# Fitting a nanobody to a Rickettsieae nuclease family protein

The nanobody covers a patch made of a β-strand, the loop that follows it, and a neighbouring helix and strands. This surface belongs to the target, a PD-(D/E)XK nuclease family protein from Rickettsieae. All structures and outcomes here are computed predictions, and no binding has been measured.

Target sequence: MTLISQELKTEVTIGTNLNDDAKIGRIDLLAIDAKTITIIDYKSDANPPKNRQLVKESYIDQLNFYRHIVAKLYPDNEIICKILWLEGSSFMTIRHC

Starting nanobody: EVQLLESGGGLVQAGDSLRLSCAASGRLSDVFIMGWFRQAPGKEREFVAAILRLADSTYYADSVKGRFTISRDNAKNTVYLQMNSLKPEDTAIYYCAASRVLLLSVRLRPSQVAYWGQGTQVTVSS

Predicted complex (target, then binder):
């Protein structure tokens, strides 16, 4: 079976609240296909952590914010979160964000 | 740019149904939410309903919940508003709206709308 084409979106404004004090964030890269949505957040840290246990909690909290919104809006898709560490150009998957 | 063209408005009696259509054209890749607002004479535009372009998540204003149904046909880039059990209070110009913001509730505020249609009149007489 041939997979359905993927839509890639950059700099996606995302929010949880409808009033003027709404919490608003921005997803760096959002990939949407038939089964999976991938959230990618870019980080410019000079010394990226070597494993996800060492990732700043604030980065995990940011991804959890995005995942929460995207999962509710797209209940039929698997949501995958990744960090792209710009220093060294490496991806890290955050499965329990 | 995105252009939105509404159709399906008209004059009906209380209790009747109408179906509005909003045909979208242009660069839709950045549009996440499409929906409907309405504006009665002398009032502000108010949110009616919205749906995601790439999923079935929806949101409805309390005043229309249970009576109106929003849907889409992505092959035609068209969003529909099925309006049942119409009341005189539903009389308004109905505007199609499109947004580039991804919101948890799908509900839009006017300031979050990137593109508006020209509007179609719905008049419900008693």
């Amino acid at each position: 079976m041939t997979l359905i084409s993927q839509e890639l979106k950059t700099e996606v404004t995302i929010g949880t609240n409808l009033n003027d004090d709404a919490k608003i964030g921005r997803i760096d890269l959002l990939a949407i296909d038939a089964k999976t949505i991938t959230i990618i957040d870019y980080k410019s840290d000079a010394n990226p952590p070597k494993n996800r246990q060492l990732v700043k909690e604030s980065y995990i909290d940011q991804l959890n914010f995005y995942r929460h919104i995207v999962a509710k809006l797209y209940p039929d898709n698997e949501i995958i979160c990744k960090i792209l560490w710009l220093e060294g150009s490496s991806f890290m998957t955050i499965r329990h964000c | 740019e995105v252009q939105l063209l509404e159709s399906g408005g008209g004059l009906v009696q209380a209790g009747d149904s109408l179906r509005l259509s909003c045909a979208a054209s242009g660069r839709l890749s950045d549009v996440f939410i499409m929906g409907w607002f309405r504006q009665a004479p002398g009032k502000e535009r108010e949110f009616v309903a919205a749906i995601l372009r790439l999923a079935d998540s929806t949101y409805y204003a309390d005043s229309v919940k249970g009576r109106f149904t929003i849907s889409r046909d992505n092959a035609k880039n068209t969003v529909y508003l099925q309006m049942n059990s119409l009341k005189p209070e539903d009389t308004a110009i109905y505007y199609c709206a499109a947004s580039r913001v991804l919101l948890l509730s799908v509900r839009l505020r006017p300031s979050q709308v990137a593109y508006w249609g020209q509007g179609t009149q719905v008049t419900v007489s008693s």

Each round mutates the template, meaning the best design so far, and is compared with it. Mutations are always in the binder.

## Round 1

Q: Ser29 in CDR1 forms a backbone hydrogen bond to target Lys9. What does p.Ser29Thr do?

A: Predicted binding is essentially unchanged, and the template stays. Thr29 makes the same bond, which probably depends little on the side chain.

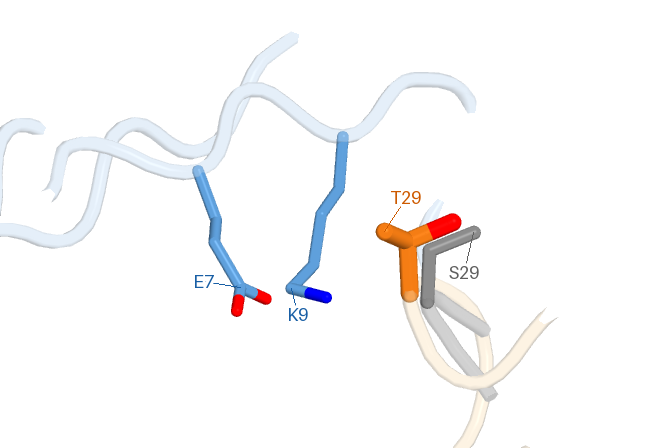
The p.Ser29Thr site, with the old side chain in gray, the new one in orange, and target Glu7 and Lys9 in blue. Here and below, any dashes link polar atoms that lie close in one sampled model; the description keeps to bonds found in a majority of the models.

## Round 2

Q: Phe32 in CDR1 rests against target Lys9, Val12 and Leu30. How does p.Phe32Tyr fare?

A: The variant is expected to be a weaker binder and is dropped. It cannot be placed reliably on the target, so no contacts explain the loss.

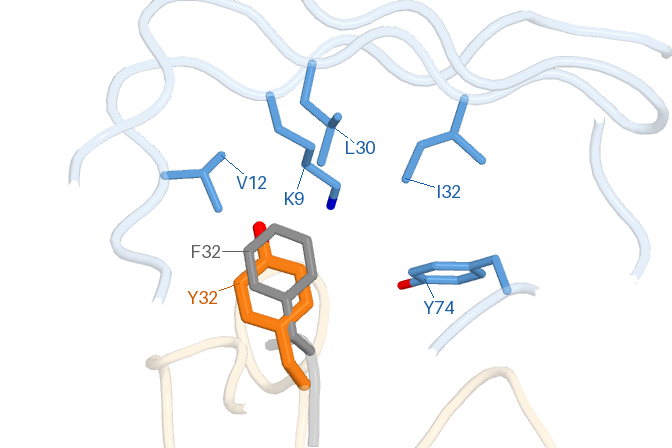
The p.Phe32Tyr site with target Lys9, Val12 and Leu30.

## Round 3

Q: Leu103 in CDR3 only grazes target Gly15, Leu18 and Leu73. What follows from p.Leu103Trp?

A: The modelled interface improves, and this becomes the template. Trp103 lies across target Gly15, Thr16, Asn17 and Ile24, so its broad ring probably covers surface that leucine leaves open. Nearby, binder Ser105 gains a backbone hydrogen bond to target Asn17, while binder Arg53 loses its salt bridge to target Glu7.

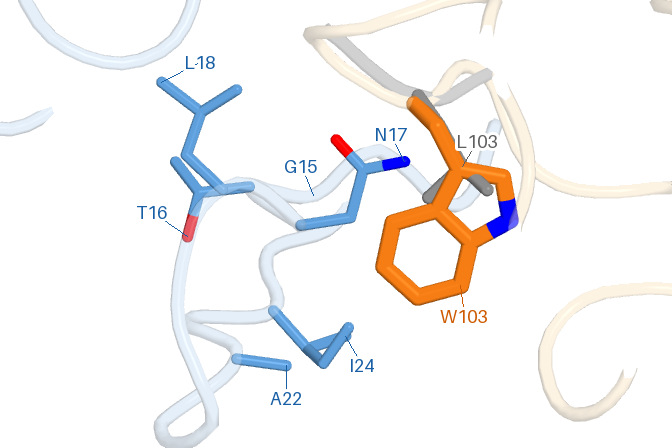
The p.Leu103Trp site with target Gly15, Thr16, Asn17 and Ile24.

## Round 4

Q: Gln112 in CDR3 touches target Asn17 and hydrogen-bonds to it. What happens with p.Gln112Tyr?

A: The mutation is predicted to weaken binding and is rejected. Tyrosine keeps the contact without the bond, and binder Ser105 and Arg109 lose hydrogen bonds to target Asn17 and Asn19. The bulky ring seems to disturb this polar network.

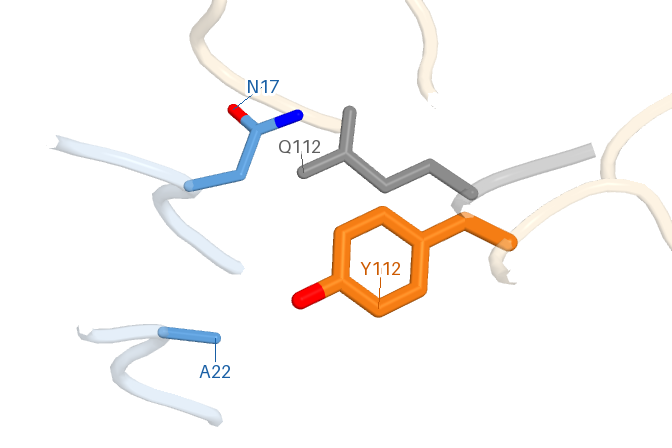
The p.Gln112Tyr site with target Asn17 and Ala22.

## Round 5

Q: Leu102 in CDR3 pairs backbone to backbone with target Thr13 and Gly15, and contacts Ile14, Leu73 and Tyr74. What does p.Leu102Gly do?

A: The modelled interface deteriorates sharply, so leucine stays. No dependable binding mode emerges. Glycine probably both removes a hydrophobic anchor and loosens the backbone that pairs with the strand.

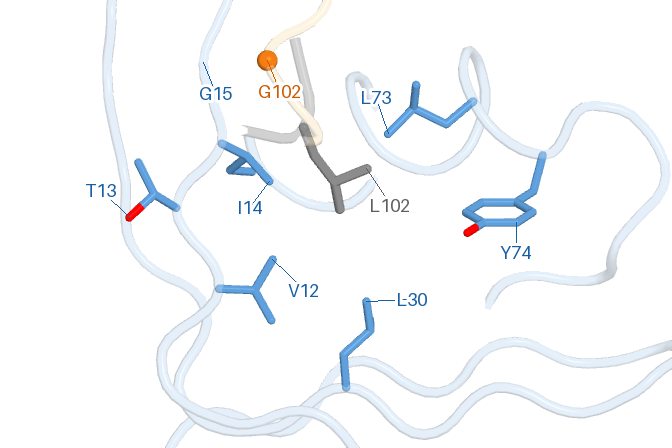
The p.Leu102Gly site with target Thr13, Ile14, Gly15 and Leu73.

## Round 6

Q: Ala55 in CDR2 touches target Tyr74. How does p.Ala55Ile compare?

A: It is predicted to strengthen binding and enters the template. Ile55 reaches target Ile32 and Ile37 as well as Tyr74, to which it adds a backbone hydrogen bond. Filling this hydrophobic patch apparently outweighs losses elsewhere, including the bond from binder Ser57 to the backbone of target Leu73.

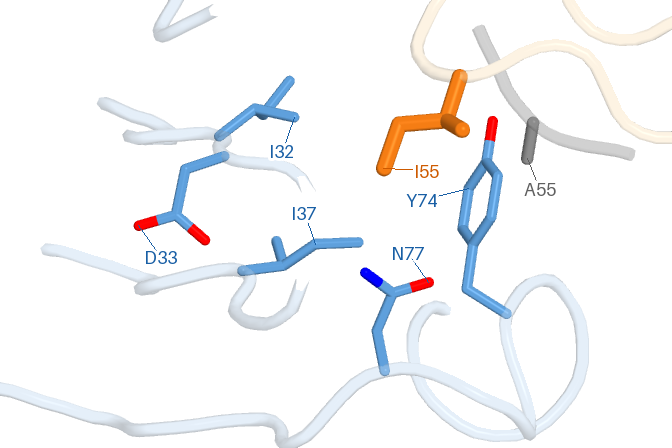
The p.Ala55Ile site with target Ile32, Ile37 and Tyr74.

## Round 7

Q: Ile55 sits against target Ile32, Ile37 and Tyr74, and Gln112 bonds to target Asn17. What comes of p.Ile55Ala + p.Gln112Glu?

A: Expected binding stays about level, and the template is retained. Ala55 touches only target Tyr74, binder Ser57 regains its bond, and Glu112 preserves the bond to target Asn17. Glutamate may offset the lost packing, but it is not tested alone.

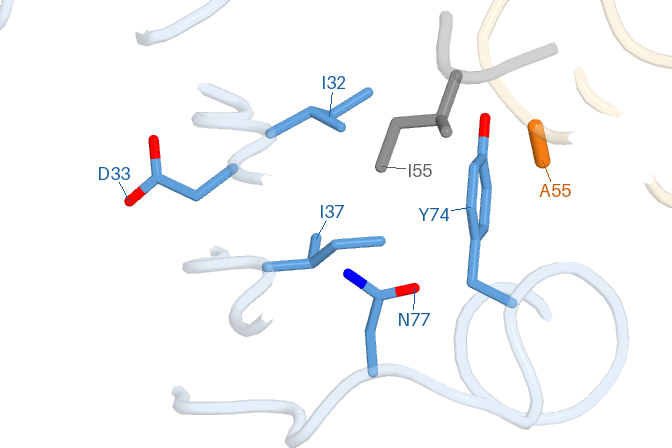
The p.Ile55Ala site with target Ile32, Ile37 and Tyr74.

## Round 8

Q: Ser57 in CDR2 brushes target Leu73 and Tyr74, while Val101 in CDR3 lies on target Thr13 and Ile14. What about p.Ser57Ile + p.Val101Ser?

A: This variant is expected to be a much weaker binder and is discarded. Its placement is uncertain. Crowding at position 57, lost hydrophobic contact at 101, or both could be responsible.

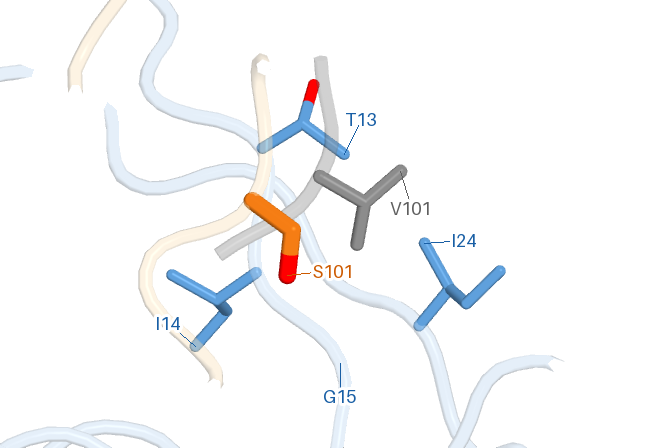
The p.Val101Ser site with target Thr13 and Ile14.

## Round 9

Q: Leu102 now contacts target Ile14 and Leu73, with its backbone still paired to the strand. How does p.Leu102His fare?

A: It is predicted to weaken binding greatly, so the template stands. The complex has no trustworthy arrangement. A polar, flat imidazole is probably a poor match for these aliphatic neighbours.

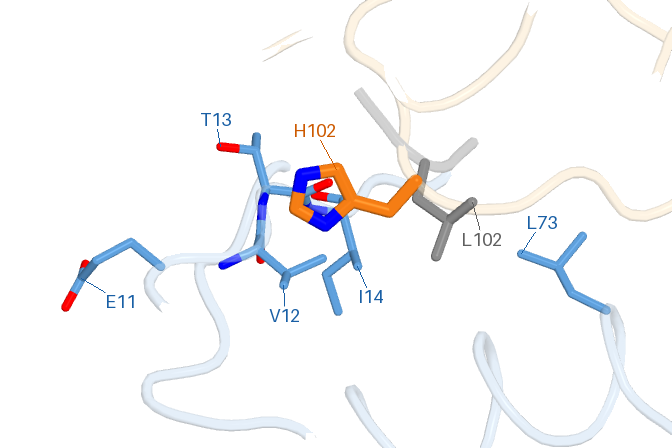
The p.Leu102His variant laid onto the earlier design's pose, with target Ile14 and Leu73.

## Round 10

Q: Ser105 in CDR3 makes a backbone hydrogen bond to target Asn17. What does p.Ser105Tyr change?

A: The result is expected to be a stronger binder and becomes the template. Tyr105 keeps the bond and settles against target Asn17 and Leu18, although binder Leu104 loses contact with Leu18. The ring likely helps by covering more of the loop.

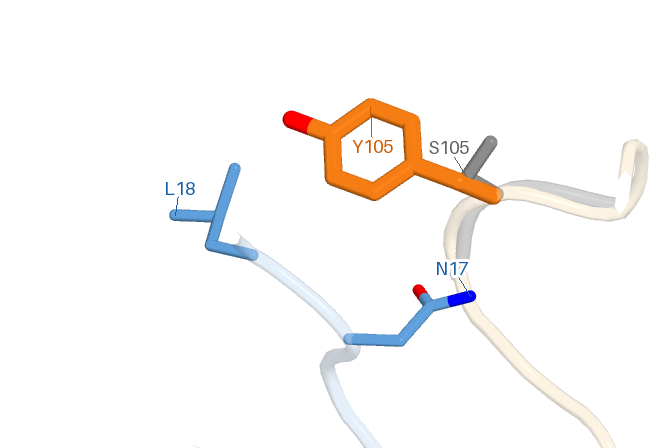
The p.Ser105Tyr site with target Asn17 and Leu18.

## Round 11

Q: Val101 rests on target Thr13 and Ile14. What is the effect of p.Val101Ile?

A: The modelled interface is about as good as before, and valine stays. Ile101 keeps these contacts and also reaches target Ile24. Either β-branched hydrophobic residue seems sufficient.

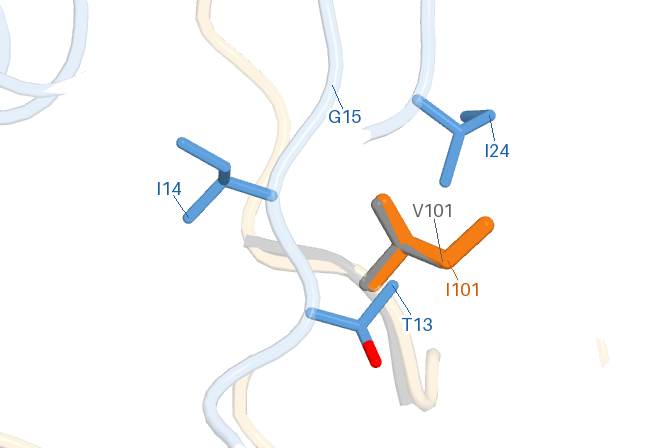
The p.Val101Ile site with target Thr13, Ile14 and Ile24.

## Round 12

Q: Trp103 spans target Gly15, Thr16, Asn17, Ala22 and Ile24. What follows from p.Trp103Ser?

A: The modelled interface deteriorates severely, and tryptophan is kept. The variant finds no convincing position, presumably because serine is too small to replace the ring's broad contact.

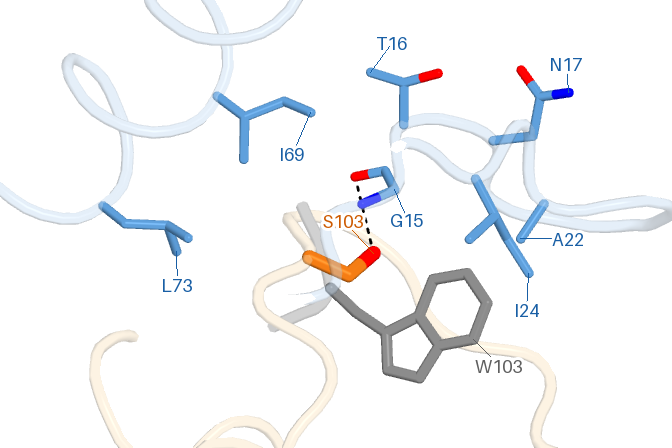
The p.Trp103Ser site with target Gly15, Asn17, Ala22 and Ile24.

## Round 13

Q: Leu102 links target Ile14 on the strand with Leu73 on the helix. What does p.Leu102Ser do?

A: A far weaker binder is expected, leaving the template unchanged. The model cannot settle on a complex. Together with glycine and histidine, serine suggests that this position needs a hydrophobic side chain as well as backbone pairing.

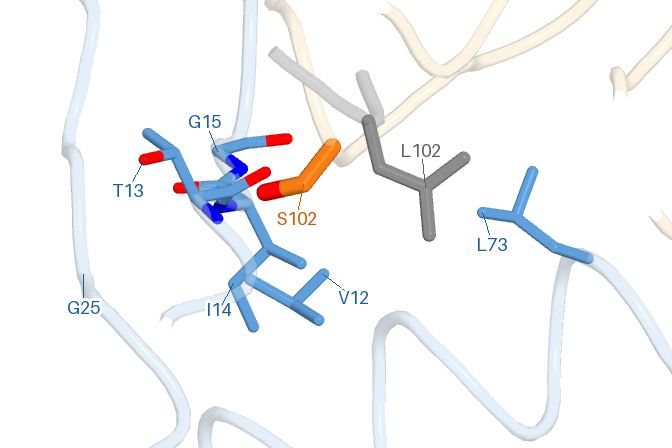
The p.Leu102Ser variant laid onto the earlier design's pose, with target Ile14 and Leu73.

## Round 14

Q: Val101 still contacts target Thr13 and Ile14. How does p.Val101Tyr compare?

A: It is predicted to weaken binding and is set aside. Tyr101 touches target Thr13 and Ile24 but loses Ile14, while binder Arg100 gains a backbone hydrogen bond to Thr13. The ring probably fits this strand less well than valine or isoleucine.

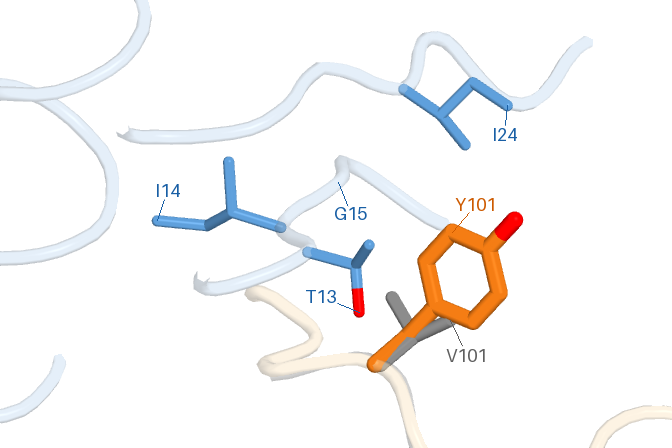
The p.Val101Tyr site with target Thr13, Ile14 and Ile24.

## Round 15

Q: Ser57 has only glancing contact with target Leu73 and Tyr74. What happens with p.Ser57Tyr?

A: The modelled interface deteriorates greatly, so serine remains. No reliable structure shows why. Space may be tight here, which would also fit the isoleucine variant in round 8.

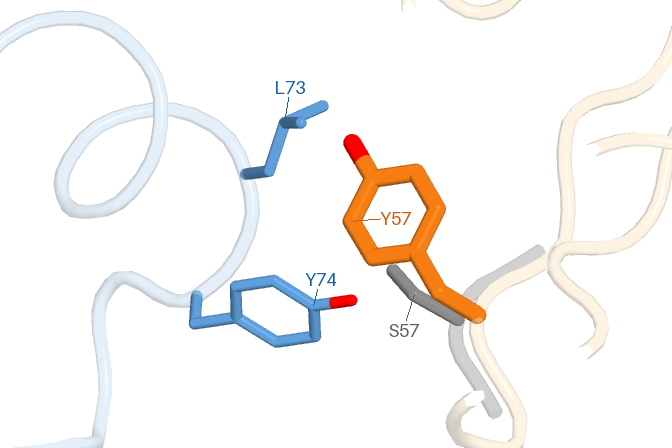
The p.Ser57Tyr site with target Leu73 and Tyr74.

## Round 16

Q: Phe32 now touches target Val12. Leu104 in CDR3 pairs with the backbone of target Gly15 and contacts Thr16, Ile69 and Lys72. What comes of p.Phe32Tyr + p.Leu104Glu?

A: The pair is predicted to strengthen binding, and both mutations are kept. Tyr32 still touches target Val12. Glu104 retains leucine's contacts, reaches target Leu18, hydrogen-bonds to Thr16 and His68, and forms a salt bridge with Lys72. These polar partners plausibly suit a carboxylate, and p.Phe32Tyr alone is unfavorable in round 2, but neither mutation is isolated on this template, so the credit belongs to the pair.

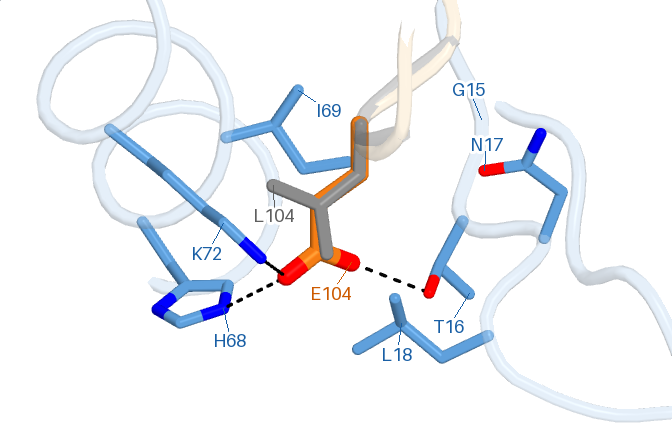
The p.Leu104Glu site with target Thr16, His68 and Lys72.

## What this target wants

The best design comes from round 16 and carries p.Phe32Tyr + p.Ala55Ile + p.Leu103Trp + p.Leu104Glu + p.Ser105Tyr. It is expected to be a much stronger binder than the starting nanobody, and its interface is modelled with confidence.

Final nanobody: EVQLLESGGGLVQAGDSLRLSCAASGRLSDVYIMGWFRQAPGKEREFVAAILRLIDSTYYADSVKGRFTISRDNAKNTVYLQMNSLKPEDTAIYYCAASRVLWEYVRLRPSQVAYWGQGTQVTVSS

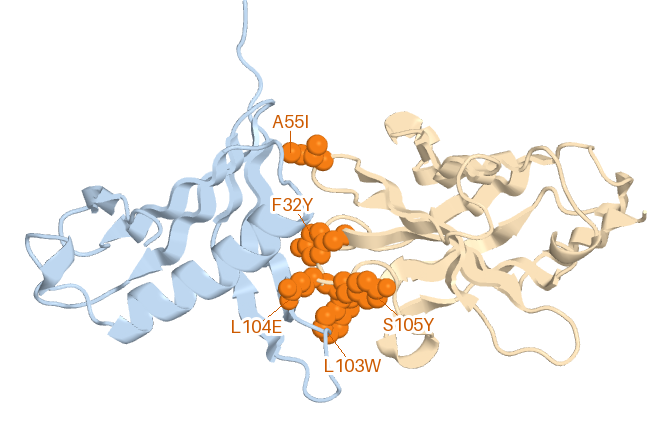
The whole final complex, with the target in pale blue, the binder in pale orange, and side chains that differ from the start as orange spheres.

The predictions favor a CDR3 that pairs its backbone with target Thr13 and Gly15 and anchors its side chains around that strand. In the binder, this means valine or isoleucine at 101, leucine at 102, and broad aromatic rings at 103 and 105. Glutamate at 104, introduced together with Tyr32, appears to complement target His68 and Lys72.

In CDR2, the predictions favor isoleucine at 55 against target Ile32, Ile37 and Tyr74, supported by binder Leu52 and Leu54. Binder position 112 appears to need a side chain that can hydrogen-bond to target Asn17.

They disfavor small or polar replacements at binder positions 102 and 103, tyrosine at 101 or 112, and added bulk at 57.